# Editing a minibinder against an Artemisia annua TIR domain

A tyrosine in a target loop lies at the heart of this binding site, among phenylalanines, a proline and several charged side chains. The target is a Toll-Interleukin-Resistance (TIR) domain family protein from Artemisia annua, and the binder is a helical miniprotein of 64 residues.

Target sequence: MASSSSHSDIPVSSSLSRNLDVFVSFKSSDTRDNIVDHLFTAFSPQEISTYKYDPTVPVDKSIVHTLIKAIKDSQISLLIFSENYADSYLCLEELACIMKCKDERGLIVMPVFYHVDPKDVQKLTGKYGEALEKHELENKDKVESWKKALVDASSIAGWEVNHIANGNESRYIKEIVETILNRLNRL

Starting binder: MKKLIKKIKEIIEIIIKIIIAEKESKNKELPKSDRDNIYERQLIIYFAELKYTIKQYLEALKKQ

Folding the sequences together gives this model.
Amino acid sequence: MASSSSHSDIPVSSSLSRNLDVFVSFKSSDTRDNIVDHLFTAFSPQEISTYKYDPTVPVDKSIVHTLIKAIKDSQISLLIFSENYADSYLCLEELACIMKCKDERGLIVMPVFYHVDPKDVQKLTGKYGEALEKHELENKDKVESWKKALVDASSIAGWEVNHIANGNESRYIKEIVETILNRLNRL
Amino acid sequence: MKKLIKKIKEIIEIIIKIIIAEKESKNKELPKSDRDNIYERQLIIYFAELKYTIKQYLEALKKQ
């Protein structure tokens, strides 16, 4: 008689199910033209699930652990690299987790360079270099992992959104949503 | 009728979430810019959800 042993090293709380289609990591103050609002608006009719924030959860460092769990439960992480993204402790912690999940579990990562030259992310220059210098003073023990995550993410094929001359962010929204649906096998 | 009442309840629940998020945005455990980022993320998502739920409510009204 065959019997299965399925749980010798797995805590009960780590019984994983894939709950989320997309996690979006972004610095909201930088998305002035509402690219992220348009993405979330487009997700609902396509039944693309995202992390649902509970407003009763305290906004302290423990919310970082909650967001890390959401990233681990997601199939796709959409990274919105904007001018001040790297200023954010929260965004950099999300990025480090996202890139670790990509390496360890094959999490799909979709970078969007929103009014940011990908070379500034790759070379850690401009606003990204300035942000990391500040973090050397305040978050020294994390800076090397954040640098690695930024450089690695900058090599992933993504979108370079430059909206001023074209004025047509809706085309980028459409392309991003179609790519998400394709990666989820829903086309 | 029950479908319309359910959508109205969903709309009210989303509005309550927005009110709570504003109240909790004053918590001081993270840097202010990160607290503001989380609050703004909440608003963006809640307003997108609200717009879609209102659209569904209006579509349900047309079927009445």

All structures and outcomes here come from calculation, and none was measured in an experiment. Each mutant is made from the best design so far, called the parent, and compared with it.

## R41H

Binder R41, in helix 2, lies against target F26 and Y53, hydrogen-bonds to Y53 and the F26 backbone, and forms a salt bridge with E94. What happens with histidine in its place?

The mutant is a far poorer predicted binder, and the parent stays. The calculation cannot place it reliably on the target. Histidine is shorter and mostly uncharged, so it probably cannot reproduce arginine's polar network.

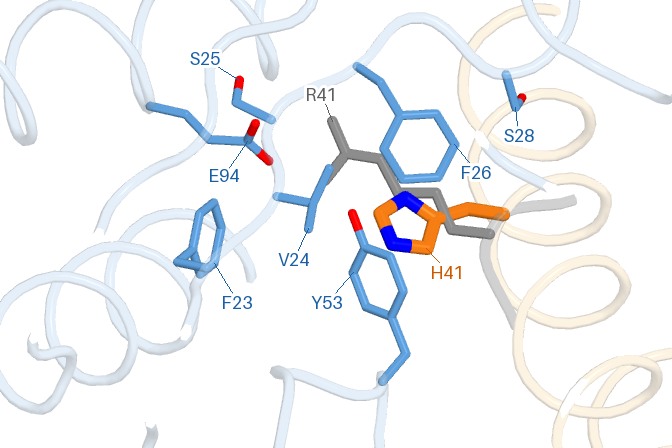
R41H is shown with the old side chain in gray, the new one in orange, and target residues including F26, Y53 and E94 in blue. Only one of the repeated predictions is pictured each time, with dashes for its possible hydrogen bonds; the text goes by what most predictions agree on, which may be fewer bonds.

## D34R

Binder D34, early in helix 2, hydrogen-bonds to target S88 and the L90 backbone while resting against L90. What does reversing its charge do?

Computed binding goes down, and the edit is dropped. The arginine touches target V59 instead, and the binder shifts on the site. A likely cause is that arginine cannot accept hydrogen bonds as aspartate does.

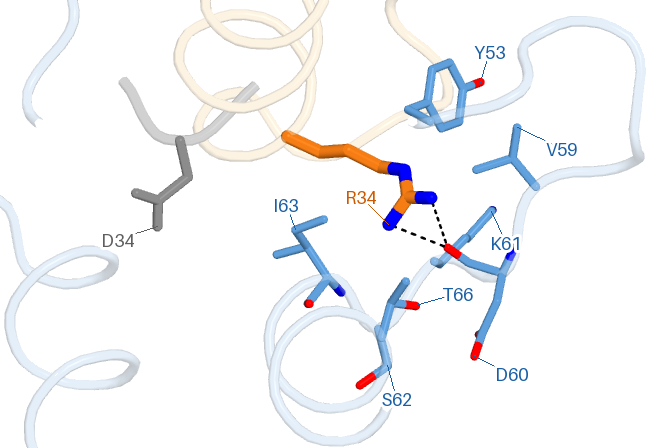
D34R is shown near target V59, D60 and I63, with the old binder laid onto the new pose.

## I20L

Binder I20, in helix 1, touches P55 and T56 in a target loop. How does its isomer leucine compare?

Leucine is favored by the calculation, and I20L enters the parent. It keeps the contact with target P55 but not T56, and binder R35 leaves target V59. These contacts do not explain the gain, though leucine's greater preference for helices may contribute.

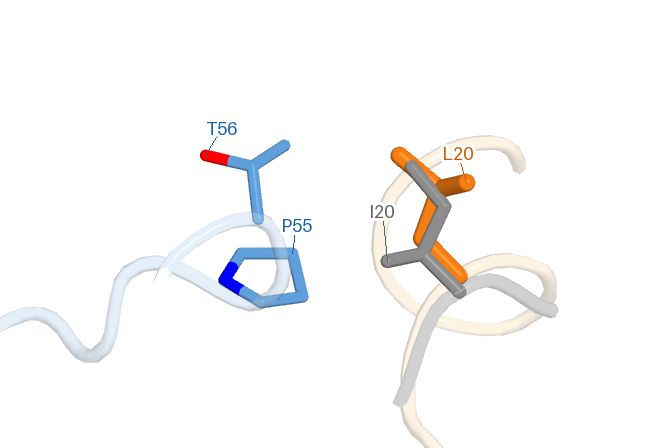
I20L is shown beside target P55 and T56.

## Y52I

Binder Y52, in helix 2, covers S44 and P45 on a target helix. What follows when isoleucine replaces it?

The mutant is inferior by the score and is set aside. Isoleucine touches target P45 but not S44, suggesting that a short, branched side chain covers this patch less well than a broad ring.

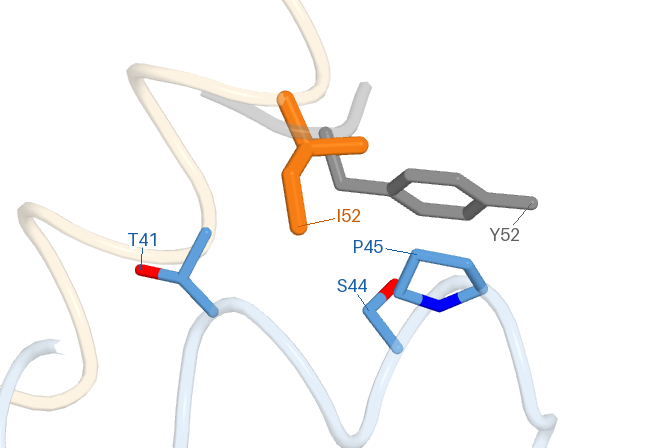
Y52I is shown with target T41, S44 and P45.

## R41Y

Binder R41 links target F26, Y53 and E94. How does tyrosine, which is also large and can donate a hydrogen bond, fare here?

It is strongly disfavored by the calculation, so arginine remains. No dependable model of the complex emerges, but a rigid, neutral ring would be unable to form the salt bridge to target E94.

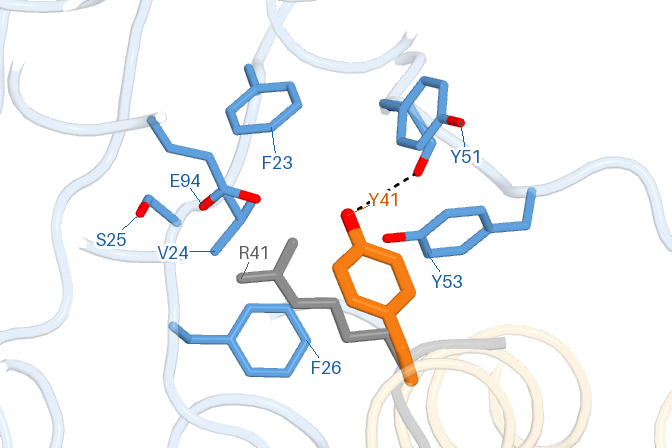
R41Y is shown among target F26, Y51, Y53 and E94.

## D36N

Binder D36, in helix 2, only grazes target S28. Does swapping its acid for an amide matter?

Computed binding is about the same, and the parent is kept. Asparagine is just as marginal a neighbor of target S28, so this position probably contributes little to the interface.

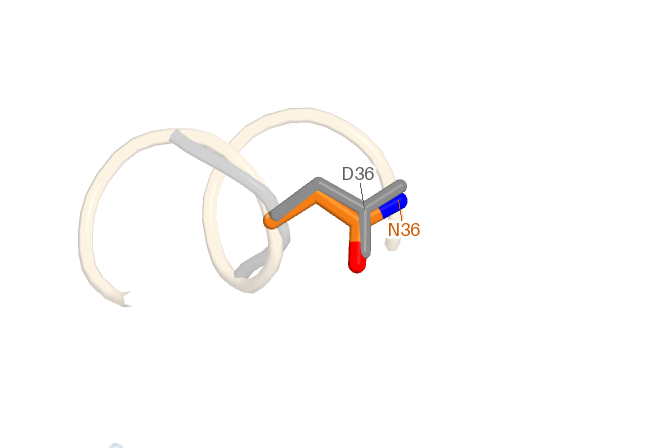
D36N is shown with no target residue close enough to be drawn.

## E40D

Binder E40, in helix 2, touches and hydrogen-bonds to target S28 and forms a salt bridge with R32. What is the effect of a shorter acid?

The mutant is about level by the score and is not adopted. Aspartate holds on to target S28 but loses R32. That salt bridge may be worth little, as is common where water competes for the charges.

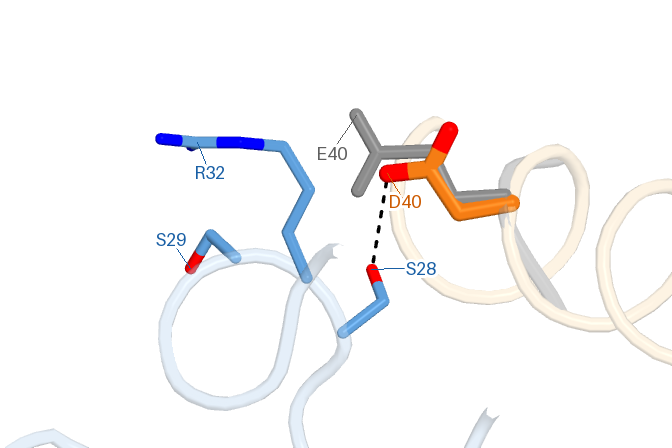
E40D is shown with target S28, S29 and R32.

## D36G + A48K

In binder helix 2, D36 skims target S28 and A48 sits against target F40. What do glycine and lysine do together?

The calculation has no clear preference, so neither edit is kept. Glycine makes no lasting target contact, while lysine touches target D37 as well as F40. Nearby, binder I44 loses target D37, so gains and losses may cancel.

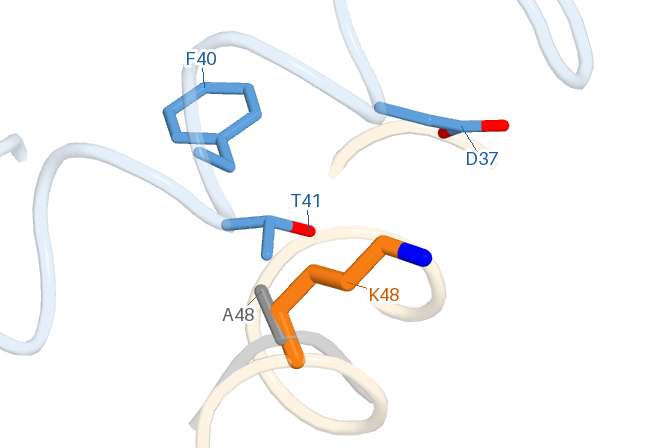
A48K is shown with target D37, F40 and T41.

## E49I

Binder E49, in helix 2, forms a salt bridge with target K52. What if it becomes a hydrophobic isoleucine?

Computed binding goes up, and E49I joins I20L in the parent. Isoleucine lies against target K52, while binder I14 takes over from binder L20 and Y46 at target P55. Lysine has a long hydrocarbon stem, and covering it may be worth more here than pairing with its charge.

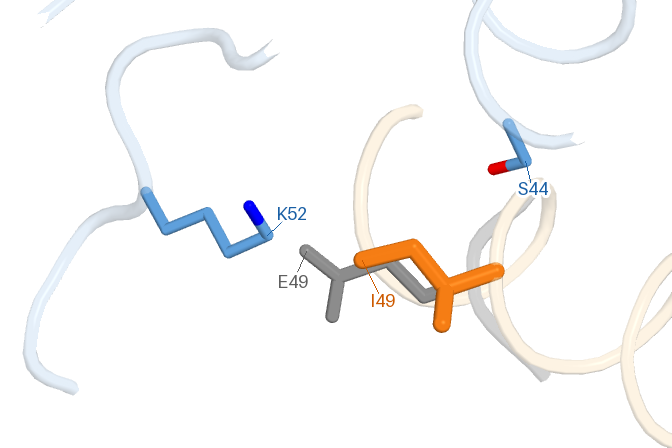
E49I is shown beside target S44 and K52.

## S33D

Binder S33, early in helix 2, brushes target K27. What comes of placing an acid there?

Computed binding hardly moves, and serine stays. Aspartate forms a salt bridge with target K27, but neighboring binder D34 loses the hydrogen bond it makes to the target Y89 backbone in this parent. One may offset the other.

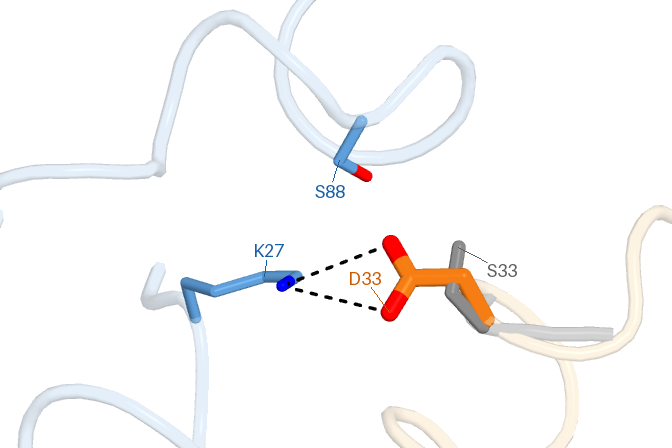
S33D is shown with target K27 and S88.

## D34L

Binder D34 hydrogen-bonds to target S88 and the backbone of Y89 and L90, and also touches L90. How does a nonpolar side chain of similar shape perform?

The mutant is a poorer predicted binder and is discarded. Leucine meets target I63 and L90 but makes none of those hydrogen bonds. Together with D34R, this suggests that the site calls for a hydrogen-bond acceptor.

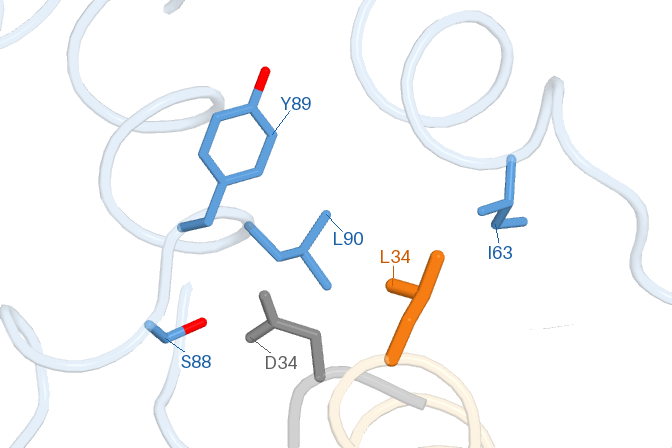
D34L is shown among target I63, S88, Y89 and L90.

## R41Y with E49I present

In the current parent, binder R41 contacts target F26 and Y53, bonds to the F26 backbone and pairs with E94. What does tyrosine do in this background?

It is inferior by the score, and arginine again stays. This time the ring is modelled against target F26 and F40, with a hydrogen bond to the V24 backbone. These contacts apparently do not make up for the lost ones, including the salt bridge.

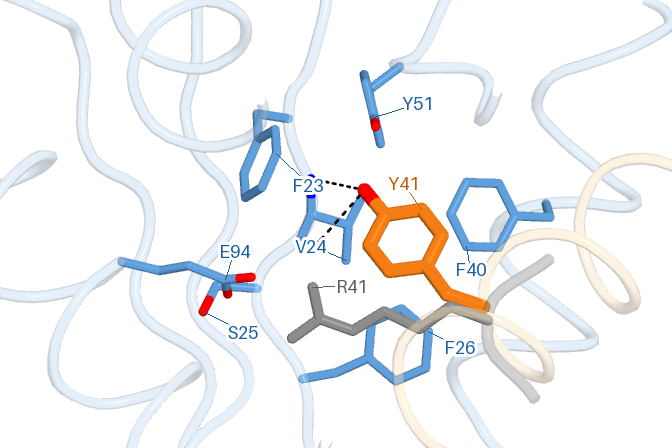
R41Y is shown with target V24, F26, F40 and E94.

## L30K + Y52V

L30, in the binder's loop, touches target Y89, while binder Y52 spans target S44 and P45. How does the design respond to lysine and valine?

Computed binding goes down sharply, and both edits are dropped. Lysine finds no stable partner, and valine touches target T41 and P45. Binder D34 also loses its hydrogen bonds to target S88 and the Y89 backbone. The earlier Y52I result suggests that losing the ring contributes, but the two effects cannot be separated.

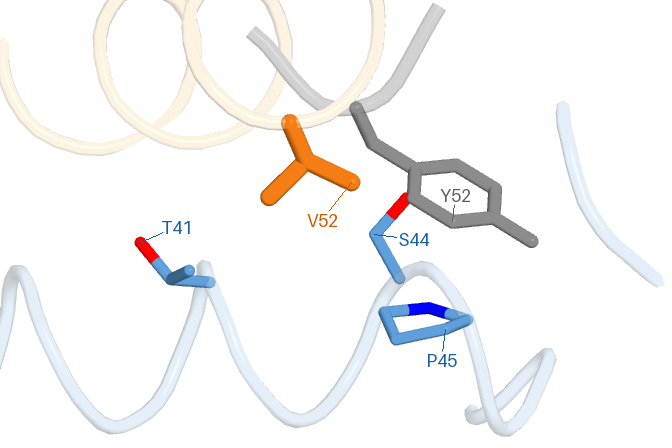
Y52V is shown with target T41, S44 and P45.

## Y46L

Binder Y46, in helix 2, hydrogen-bonds to the backbone of target Y53. What changes with leucine?

The mutant is a comparable predicted binder, and the parent stands. Leucine makes no persistent target contact, while binder L30 and R35 pick up target D60 and V59, respectively. The hydrogen bond seems either minor or readily compensated.

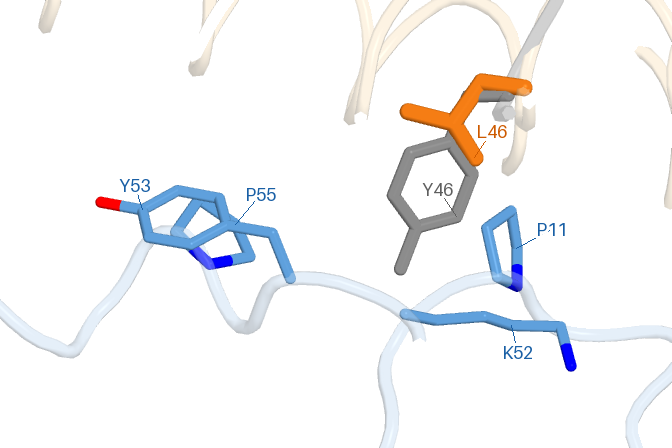
Y46L is shown near target K52, Y53 and P55.

## E24Y + Q42M

Binder E24, in helix 1, has no regular partner on the target, and binder Q42, in helix 2, touches target Y53. What results from tyrosine and methionine at these positions?

The mutant is superior by the score and becomes the parent. The new tyrosine lies against target Y53, P55 and V59, and methionine against Y53 and P55. Binder L20 regains target P55 as binder I14 leaves it, binder N27 reaches target I63, and binder Y46 bonds to the target K52 backbone. Fuller hydrophobic coverage of the target loop is a plausible reason, though neither edit can be credited alone.

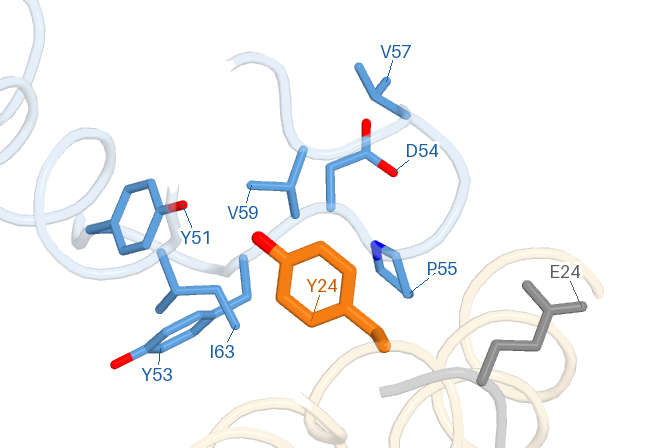
E24Y is shown near target Y53, P55 and V59, with the old binder laid onto the new pose.

## N37D

Binder N37, in helix 2, hydrogen-bonds to the backbone of target F26 and S28 and to the S28 side chain. Does a negative charge make a difference?

Computed binding is essentially unchanged, so asparagine is retained. Aspartate keeps the bonds to target S28 and rests against K27 and S28, but loses the F26 backbone bond. Being near the positive lysine may balance that loss.

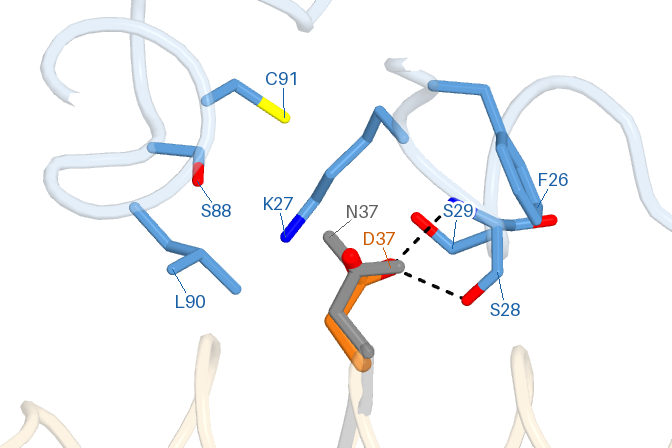
N37D is shown with target F26, K27 and S28.

## K28F + I45F

K28, in the binder's loop, has no settled target contact, while binder I45, in helix 2, touches target F40, K52 and Y53. What happens with phenylalanine at both?

The pair is neither favored nor disfavored by the calculation and is not carried forward. Binder F28 stays unengaged, and binder F45 adds target T50 to the existing contacts. Contacts around target Y53 and P55 are reshuffled, so the larger ring seems to fit without a net benefit.

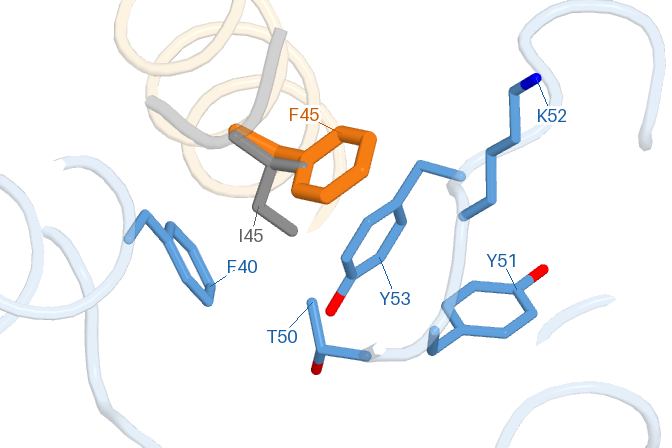
I45F is shown with target F40, T50, K52 and Y53.

## I20L + E24Y + Q42M + E49I

The best design carries these four edits. It is a far better predicted binder than the starting design, and its interface is modelled with confidence.

Final binder: MKKLIKKIKEIIEIIIKIILAEKYSKNKELPKSDRDNIYERMLIIYFAILKYTIKQYLEALKKQ

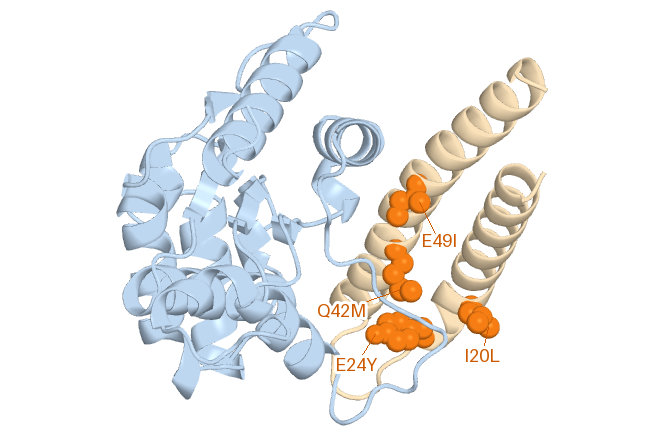
The final complex is shown with the target in pale blue, the binder in pale orange, and the side chains changed by I20L + E24Y + Q42M + E49I as orange spheres.

## What does this target want from a binder?

The predictions favor two polar anchors on binder helix 2. Arginine at 41 reaches target E94 and the F26 backbone, and aspartate at 34 hydrogen-bonds to the target stretch from S88 to L90.

Around these anchors, they favor hydrophobic coverage. Binder L20 and the pair Y24 and M42 lie against the target loop bearing Y53 and P55. Isoleucine at binder position 49 is preferred to glutamate beside target K52, and tyrosine at binder position 52 covers target S44 and P45. Binder I44, I45 and A48 meet target F40, while amide or acid at binder 37 and either acid at binder 40 serve about equally beside target S28.

The predictions argue against histidine or tyrosine at binder position 41, arginine or leucine at 34, and small branched residues at 52. They also show little return from peripheral salt bridges, such as those to target K27 and R32.